The starting design is a nanobody set against the small CPxCG-related zinc finger protein, which it meets with all three CDR loops and part of its framework.

Target sequence: MPQIFDFYCSNPDCGFEMPSGWGYYMYAVADDGERVHCPHPGEMRRAREVIGEDASQKEIDRRTGFNTQCFCIHCATQVDLDLDRDEKACPECQSNAVKTIDELVDEQCPVCEDETVVAEDTGAIA

Starting nanobody: EVQLVESGGGLVQAGGSLRLSCAASGFSISGYRMYWYRQAPGKQRVVVASIDTDGGALYSNSVKGRFTISRDNAKNTVYLQMNSLKPEDTAVYYCARISFINRERIVHWGQGTQVTVSS

A model of the two together, with the target as the first chain:
Amino acid sequence: MPQIFDFYCSNPDCGFEMPSGWGYYMYAVADDGERVHCPHPGEMRRAREVIGEDASQKEIDRRTGFNTQCFCIHCATQVDLDLDRDEKACPECQSNAVKTIDELVDEQCPVCEDETVVAEDTGAIA
Amino acid sequence: EVQLVESGGGLVQAGGSLRLSCAASGFSISGYRMYWYRQAPGKQRVVVASIDTDGGALYSNSVKGRFTISRDNAKNTVYLQMNSLKPEDTAVYYCARISFINRERIVHWGQGTQVTVSS
């Protein structure tokens, strides 16, 4: 069961943050090609709703993946990428200056460039 | 309050050069990554270049090698040197500072300066 974190800049005047959670989520590809979020808990149940209740494991493996939650420094935009399948580049501006939540934590804030991004354990478990 | 004022735009022939300036007031640029965006007719605003507080620069692929962003923190001013200009560079150029408030991306824009590149 994953711990739920808040991710934010330690500078109280900055306001930068990334989505709470653990930095990634499962998706399933619908028949129209759209990536549909499969929330925890119940990722496999949601995936079968999207793909088909009787889908083979091979089809499920082919049509599921994980999105990592990232930030593009070049355009200051939150973007989601499947790092096993997608180029690590911003889909909005095509820059390679893309950071995962893991790469942001304990590093200089990409917005204020003064204080650090922290991961704070909320004490909650999904 | 936060104000950004661009200048230096104009009409130039293809292959020419222009230098844009962005004078900031109401805050010190020394603490912020600063941005240049542009908006061509009928298109959305897109990032062109940015410069971090240490002078590290990022460029969009369409301008890399031709444009140079710089900062002068003592004058509270950001610059964009544009060389080898092409008709495709024709746009309104905007200086920007980007902040996040309650997870919301907030952009402080200048009024923009027109750059027109004739063939």

Numbering runs sequentially along each chain and follows no antibody scheme. The nanobody's Val47, Leu58 and Ser60 gather around target His74, while its Arg33, Asp52 and Thr53 face target Glu113. In CDR3, Ile98 and Phe100 cover a nonpolar patch, Arg103 pairs with target Glu17, and Arg105 hydrogen-bonds to the target backbone.

All structures and outcomes here are predictions, untested by experiment. Each candidate is made from, and compared with, the best design so far, called the incumbent.

## Candidate 1: position 52

Asp52→Arg reverses the charge of a CDR2 residue lying close to the similarly negative Glu113 of the target. The substitution is predicted to destabilize the complex. No reliable binding pose emerges, so the cause is uncertain, but arginine may be too large for the site despite its complementary charge.

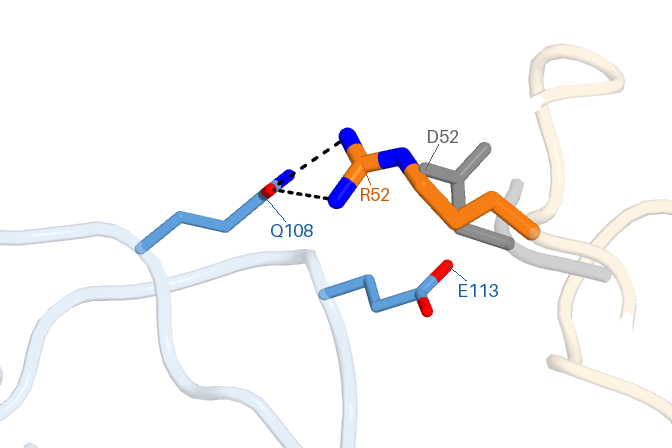
Asp52→Arg near target Gln108 and Glu113, with the old side chain in gray, the new one in orange and target residues in blue. In every panel, a dashed line is a polar contact in that particular model; the discussion ignores those that don't recur across predictions.

## Candidate 2: position 98

Ile98→Tyr alters a CDR3 side chain that rests against target Ala76. The predicted effect is negative, and the nanobody cannot be placed with confidence. A long aromatic side chain probably fits poorly where the more compact isoleucine sits.

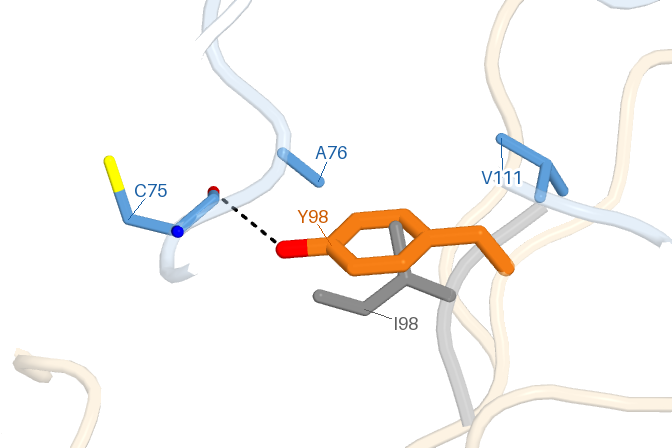
Ile98→Tyr beside target Cys75, Ala76 and Val111.

## Candidate 3: position 100

Phe100→Leu replaces the CDR3 ring that lies among target Phe16, Phe71, Ala76 and Val111. This candidate is predicted to bind more weakly. Its contacts are unresolved, but hydrophobicity alone seems insufficient: leucine lacks the broad, flat face that suits aromatic neighbours.

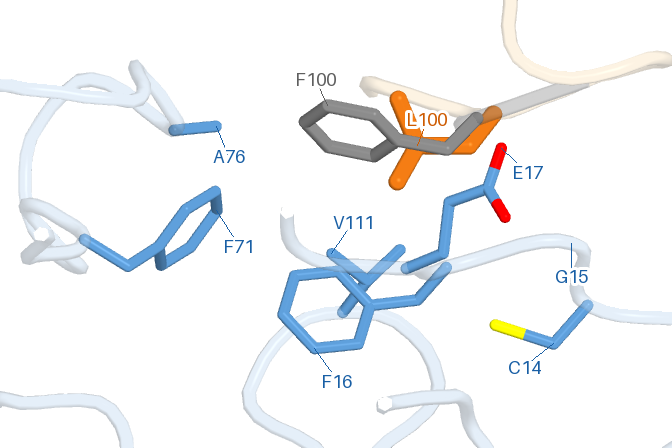
Phe100→Leu among target Phe16, Phe71, Ala76 and Val111.

## Candidate 4: position 50

Ser50→His enlarges a CDR2 residue that only grazes target His74. The modelled interface deteriorates, leaving no dependable pose. A light contact need not mean spare room, and the added ring may crowd the target's histidine.

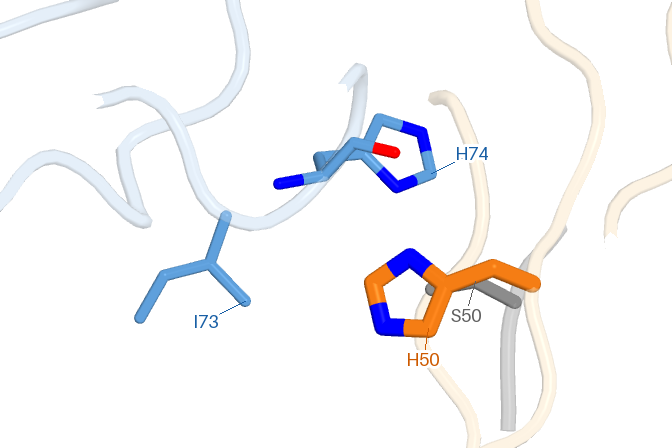
Ser50→His next to target Ile73 and His74.

## Candidate 5: positions 98 and 105

Ile98→Val shortens the side chain on target Ala76, and Arg105→Tyr replaces a hydrogen-bond donor to the backbone of target Cys75 and Ala76. The pair is predicted to be deleterious. The binding geometry is uncertain; loss of the arginine's hydrogen bonds is a plausible cause, though either substitution could be responsible.

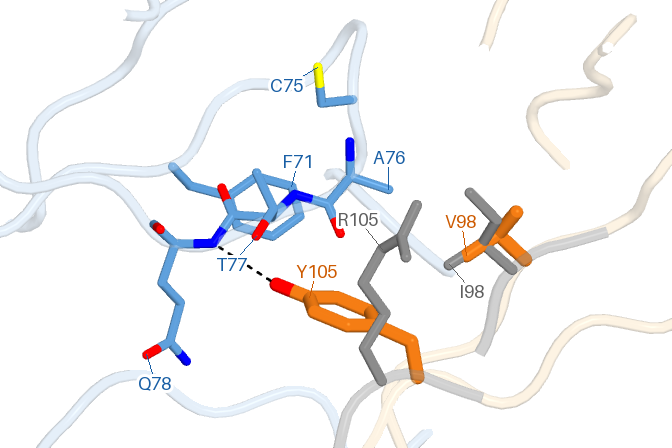
Ile98→Val and Arg105→Tyr with target Phe71, Cys75, Ala76 and Thr77.

## Candidate 6: position 53

Thr53→Asp changes a CDR2 residue that leans on target Glu113 and hydrogen-bonds to it through both backbone and side chain. Weaker binding is predicted, with no well-defined pose. A second carboxylate beside the nanobody's Asp52 would be expected to repel the glutamate.

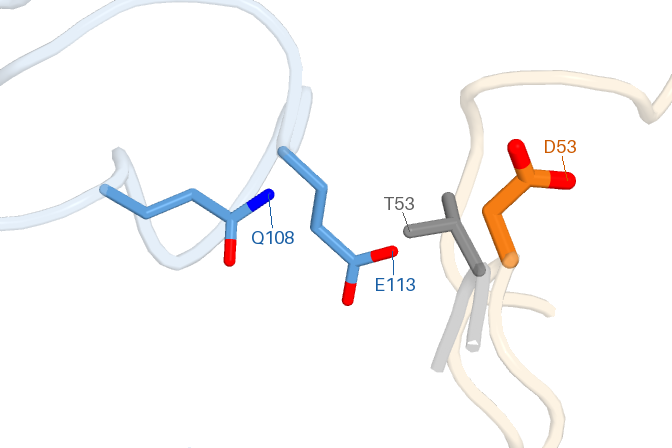
Thr53→Asp near target Gln108 and Glu113.

## Candidate 7: positions 33 and 103

Arg33→Asp and Arg103→Asn replace two arginines. The first touches target Ile73 and forms a salt bridge with target Glu113; the second lies against target Glu17 in another salt bridge. Together the substitutions are predicted to destabilize the complex. New contacts cannot be assigned. Making the nanobody more negative opposite an acidic surface may be the difficulty, but this does not show that either salt bridge is essential.

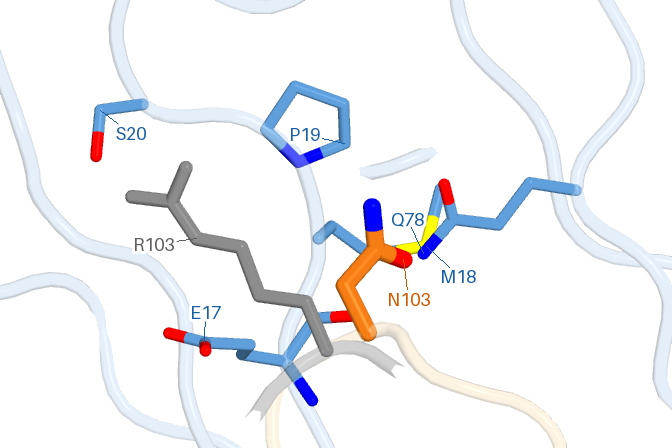
Arg103→Asn, overlaid on the incumbent's pose, near target Glu17, Met18 and Pro19.

## Candidate 8: positions 31, 103 and 105

Gly31→Lys, in CDR1, is combined with Arg103→Ser and Arg105→Tyr. The glycine brushes target Cys112, while the arginines engage target Glu17 and the backbone of target Cys75 and Ala76, respectively. The predicted effect is negative, and the starting design remains the incumbent. No trustworthy pose results. Arg105→Tyr, shared with candidate 5, is a suspect, although neither candidate isolates it.

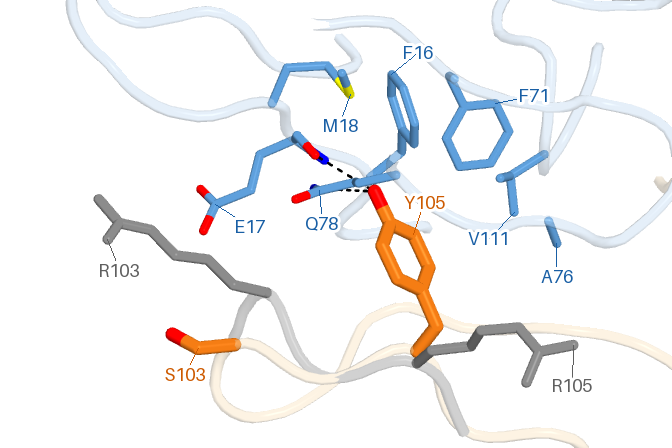
Arg103→Ser and Arg105→Tyr with target Phe16, Glu17, Phe71 and Ala76.

## Candidate 9: position 53

Thr53→Lys puts a positive charge in place of the threonine hydrogen-bonded to target Glu113. The candidate is predicted to bind more tightly and becomes the incumbent.

Lys53 retains the packing against target Glu113 and the hydrogen bond made by its own backbone. It adds a hydrogen bond to the backbone of target Cys112 and a salt bridge with target Asp114, although nanobody Tyr35 loses its bond to the backbone of target Ile73. The contrast with aspartate suggests that this position benefits from a long, positive side chain reaching along the acidic loop.

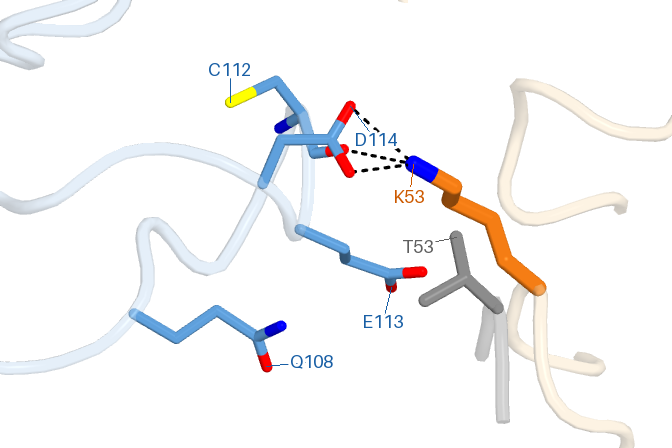
Thr53→Lys beside target Cys112, Glu113 and Asp114.

## Candidate 10: position 101

Ile101→Asp alters a CDR3 residue with no consistent target contact. The substitution is predicted to be beneficial and is carried forward. Asp101 merely skims target Gly15, so the contacts do not explain the gain.

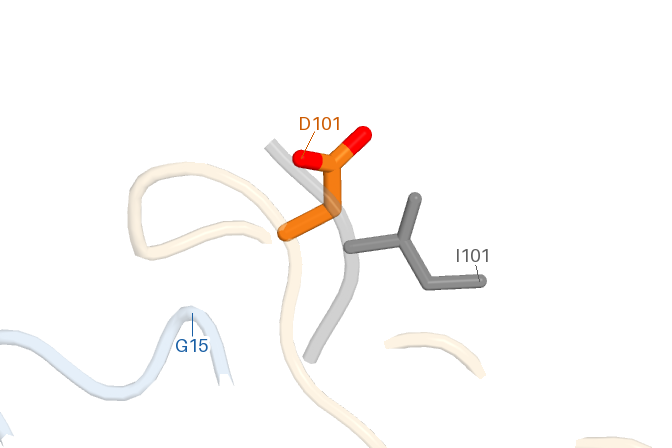
Ile101→Asp near target Gly15.

## Candidate 11: positions 100 and 105

Phe100→Met exchanges the ring on the target's nonpolar patch for a flexible chain, while Arg105→His shortens the residue bonded to the backbone of target Cys75 and Ala76. The modelled interface deteriorates sharply, and no convincing pose is found. Poorer packing, lost hydrogen bonds or both could account for this.

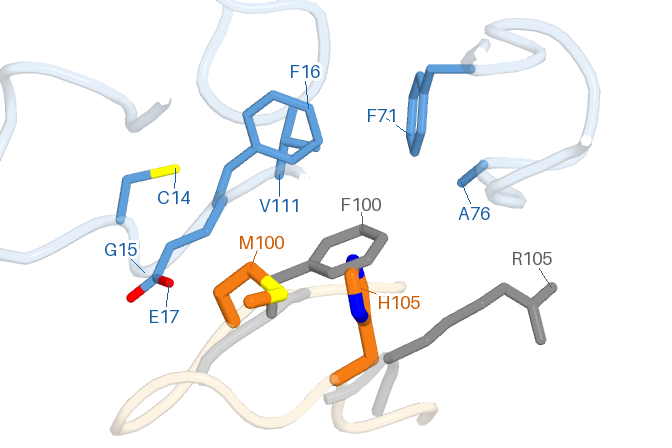
Phe100→Met and Arg105→His, overlaid on the incumbent's pose, with target Phe16, Phe71, Ala76 and Val111.

## Candidate 12: position 105

Arg105→Thr changes only the arginine that hydrogen-bonds to the backbone of target Cys75 and Ala76. It is predicted to be strongly deleterious. The pose is unresolved, but here the loss belongs to a single position. Arginine's reach and its guanidinium donors probably serve the backbone carbonyls in a way that threonine cannot, a reading also consistent with the tyrosine and histidine candidates.

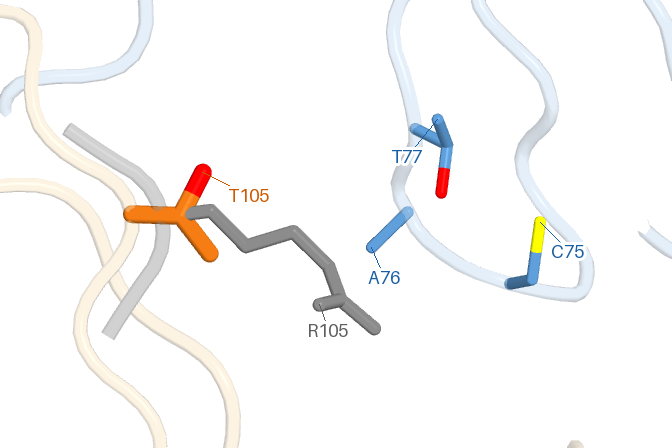
Arg105→Thr beside target Cys75, Ala76 and Thr77.

## Candidate 13: positions 52 and 103

Asp52→Ser removes a carboxylate now in slight contact with target Glu113, and Arg103→Gly removes the side chain salt-bridged to target Glu17. The pair is predicted to stabilize the complex greatly, and both substitutions enter the incumbent.

Ser52 also touches the target's Glu113 only lightly, while Gly103 makes a backbone-to-backbone hydrogen bond with target Gly15. Nanobody Lys53 regains its salt bridge to target Asp114, absent from the previous incumbent's model, and nanobody Arg33 no longer packs against target Glu113. Serine may relieve repulsion without adding bulk, and glycine may let CDR3 approach more closely; their shares cannot be separated.

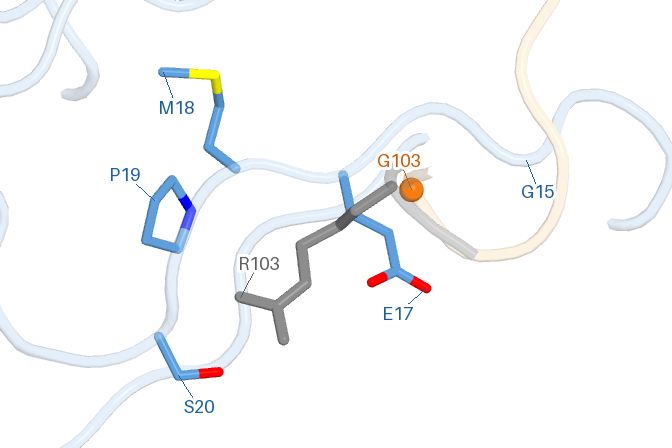
Arg103→Gly near target Gly15, Glu17 and Met18.

## Candidate 14: positions 33, 54 and 102

Arg33→Pro, Asp54→Lys and Asn102→His involve all three CDRs. Arg33 forms a salt bridge with target Glu113, Asp54 has no persistent contact, and Asn102 grazes target Gly15 and Glu17. The modelled interface improves, and all three are kept.

Lys54 lies against target Glu113, hydrogen-bonds with it and forms a salt bridge with target Asp114. Pro33 just reaches target Val111, and His102 retains the asparagine's light contacts. Elsewhere, nanobody Tyr35 and Ser50 settle against target Ala76 and His74, respectively, and Ser52 gains a hydrogen bond to target Glu113 as Lys53 stops packing there. The charge reversal at position 54 is an appealing explanation, but it is not tested alone.

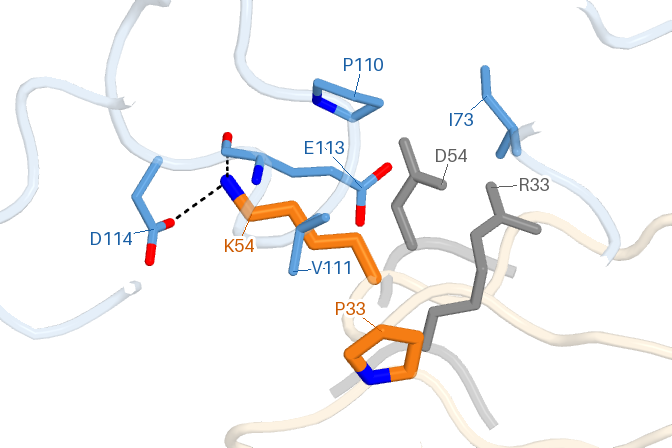
Asp54→Lys and Arg33→Pro with target Ile73, Val111, Glu113 and Asp114.

## Candidate 15: positions 50, 59 and 102

Ser50→Asp replaces a serine that now packs against target His74 and hydrogen-bonds to it. Tyr59→Ser and His102→Ala alter marginal contacts, the former with target His74 and the latter with target Gly15 and Glu17. Much weaker binding is predicted, without a reliable pose. Placing a charge in the seemingly confined space at position 50 may be costly, though the other substitutions could contribute.

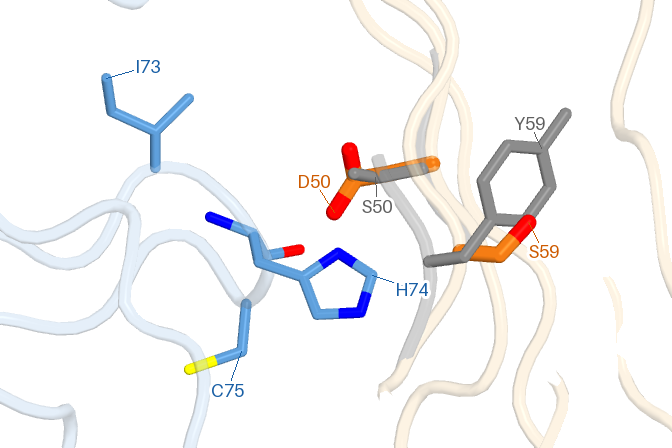
Ser50→Asp and Tyr59→Ser, overlaid on the incumbent's pose, beside target Ile73, His74 and Cys75.

## Candidate 16: positions 54, 59 and 105

Lys54→His, Tyr59→Leu and Arg105→Val are made together. The lysine engages target Glu113 and Asp114, the tyrosine brushes target His74, and the arginine bonds to the backbone of target Cys75 and Ala76. The predicted effect is strongly negative, and the new contacts are unknown. Valine's side chain cannot donate hydrogen bonds, so by analogy with candidate 12 it may suffice to explain the loss. A mostly neutral histidine would also be a poorer partner for the acidic loop.

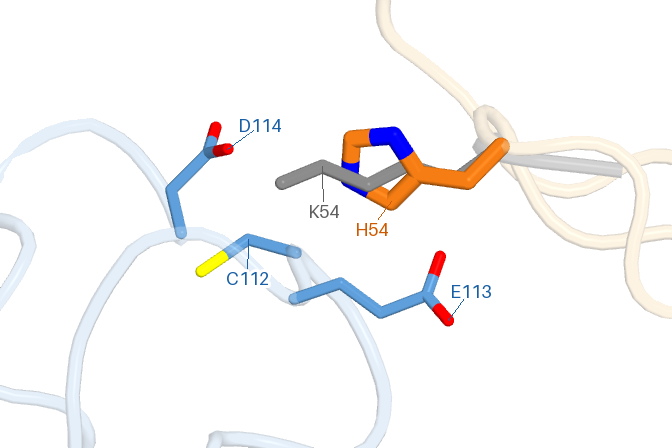
Lys54→His, overlaid on the incumbent's pose, near target Cys112, Glu113 and Asp114.

## Candidate 17: positions 52, 58 and 102

This candidate combines Ser52→Asn, Leu58→Ser and His102→Arg. Ser52 hydrogen-bonds to target Glu113, Leu58 covers target Ile73, His74 and Ala97, and His102 skims target Gly15 and Glu17. The combination is predicted to be deleterious.

Asn52 keeps the hydrogen bond and adds packing, while Arg102 remains peripheral. Ser58 touches and hydrogen-bonds to target His74 but gives up the leucine's other contacts. Nanobody Tyr35 and Ser50 lose their packing, and the backbone of Lys54 loses its bond to target Glu113. The new polar contact probably fails to compensate for a looser fit overall.

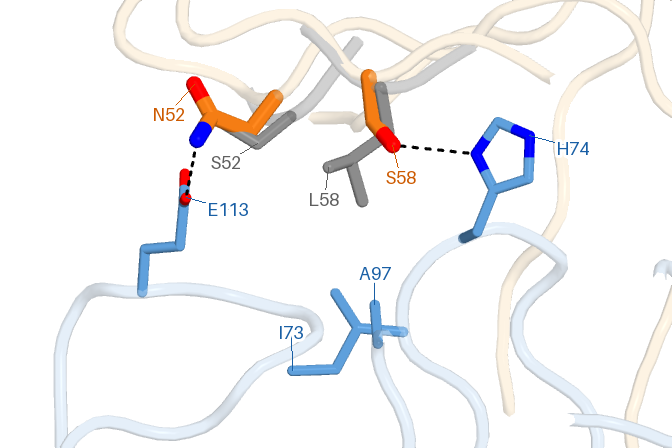
Leu58→Ser and Ser52→Asn with target Ile73, His74, Ala97 and Glu113.

## Candidate 18: positions 32, 53 and 54

Tyr32→His changes a CDR1 residue with no regular target contact, while Lys53→Thr and Lys54→Ser replace the lysines that engage target Cys112, Glu113 and Asp114. The modelled interface deteriorates markedly, and the incumbent stands.

His32 likewise makes no steady contact. Thr53 packs against and hydrogen-bonds to target Glu113, which Ser54 scarcely reaches. Both salt bridges to target Asp114 vanish, as do the packing of nanobody Tyr35 and the hold of nanobody Ser50 on target His74. Loss of positive charge opposite the acidic loop is the likeliest cause.

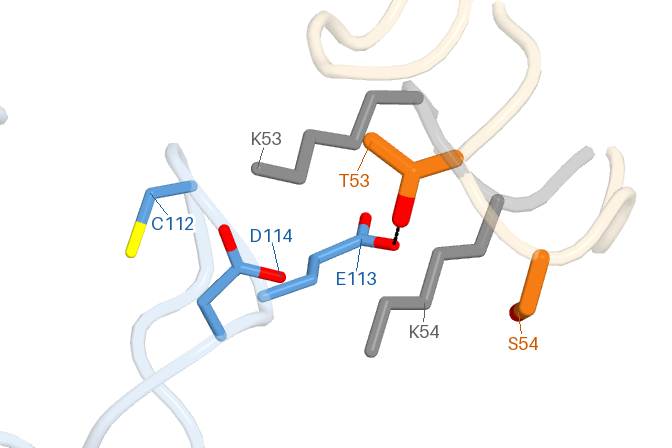
Lys53→Thr and Lys54→Ser beside target Cys112, Glu113 and Asp114.

## The final design and the target's preferences

Candidate 14 is the best design overall. Its interface is modelled with confidence, and it is predicted to bind far more tightly than the starting nanobody. It carries Arg33→Pro, Asp52→Ser, Thr53→Lys, Asp54→Lys, Ile101→Asp, Asn102→His and Arg103→Gly.

Final sequence: EVQLVESGGGLVQAGGSLRLSCAASGFSISGYPMYWYRQAPGKQRVVVASISKKGGALYSNSVKGRFTISRDNAKNTVYLQMNSLKPEDTAVYYCARISFDHGERIVHWGQGTQVTVSS

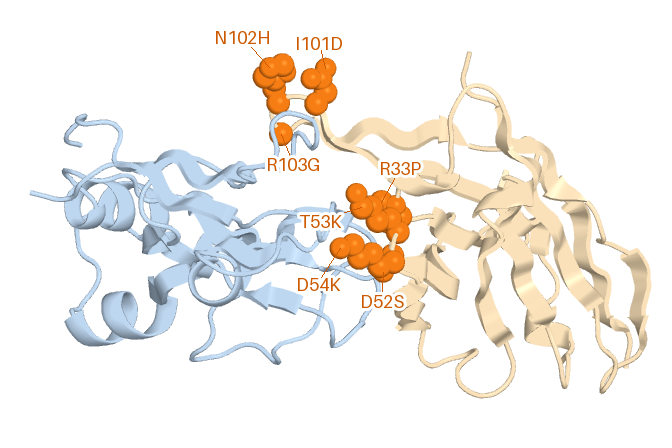
The final complex, with the target in pale blue, the nanobody in pale orange and the side chains that differ from the start as orange spheres.

Opposite the target's acidic Glu113 and Asp114, the predictions favor lysines at nanobody positions 53 and 54 and a small, neutral hydrogen-bonding residue at 52. Around target His74, they favor a small serine at nanobody position 50 and a nonpolar leucine at 58, supported by framework Val47 and Ser60, which are never varied.

In CDR3, the favored arrangement places aromatic Phe100 on the target's nonpolar patch, aliphatic Ile98 against target Ala76, and Arg105 within reach of the backbone of target Cys75 and Ala76. Nanobody Asp101 is preferred for reasons that remain unclear. Its neighbour Gly103 adds a backbone hydrogen bond, but the evidence for that glycine, as for Pro33, Ser52, Lys54, Leu58 and His102, comes only from combined substitutions.

The predictions disfavor bulky side chains at nanobody positions 50, 52 and 98, negative charge facing the acidic loop, and every tested replacement of Phe100 or Arg105. The starting salt bridges from positions 33 and 103 can be given up when the accompanying changes suit the site. Above all, the target appears to want positive charge on CDR2, close packing around its His74, and an aromatic ring and a backbone-binding arginine on CDR3.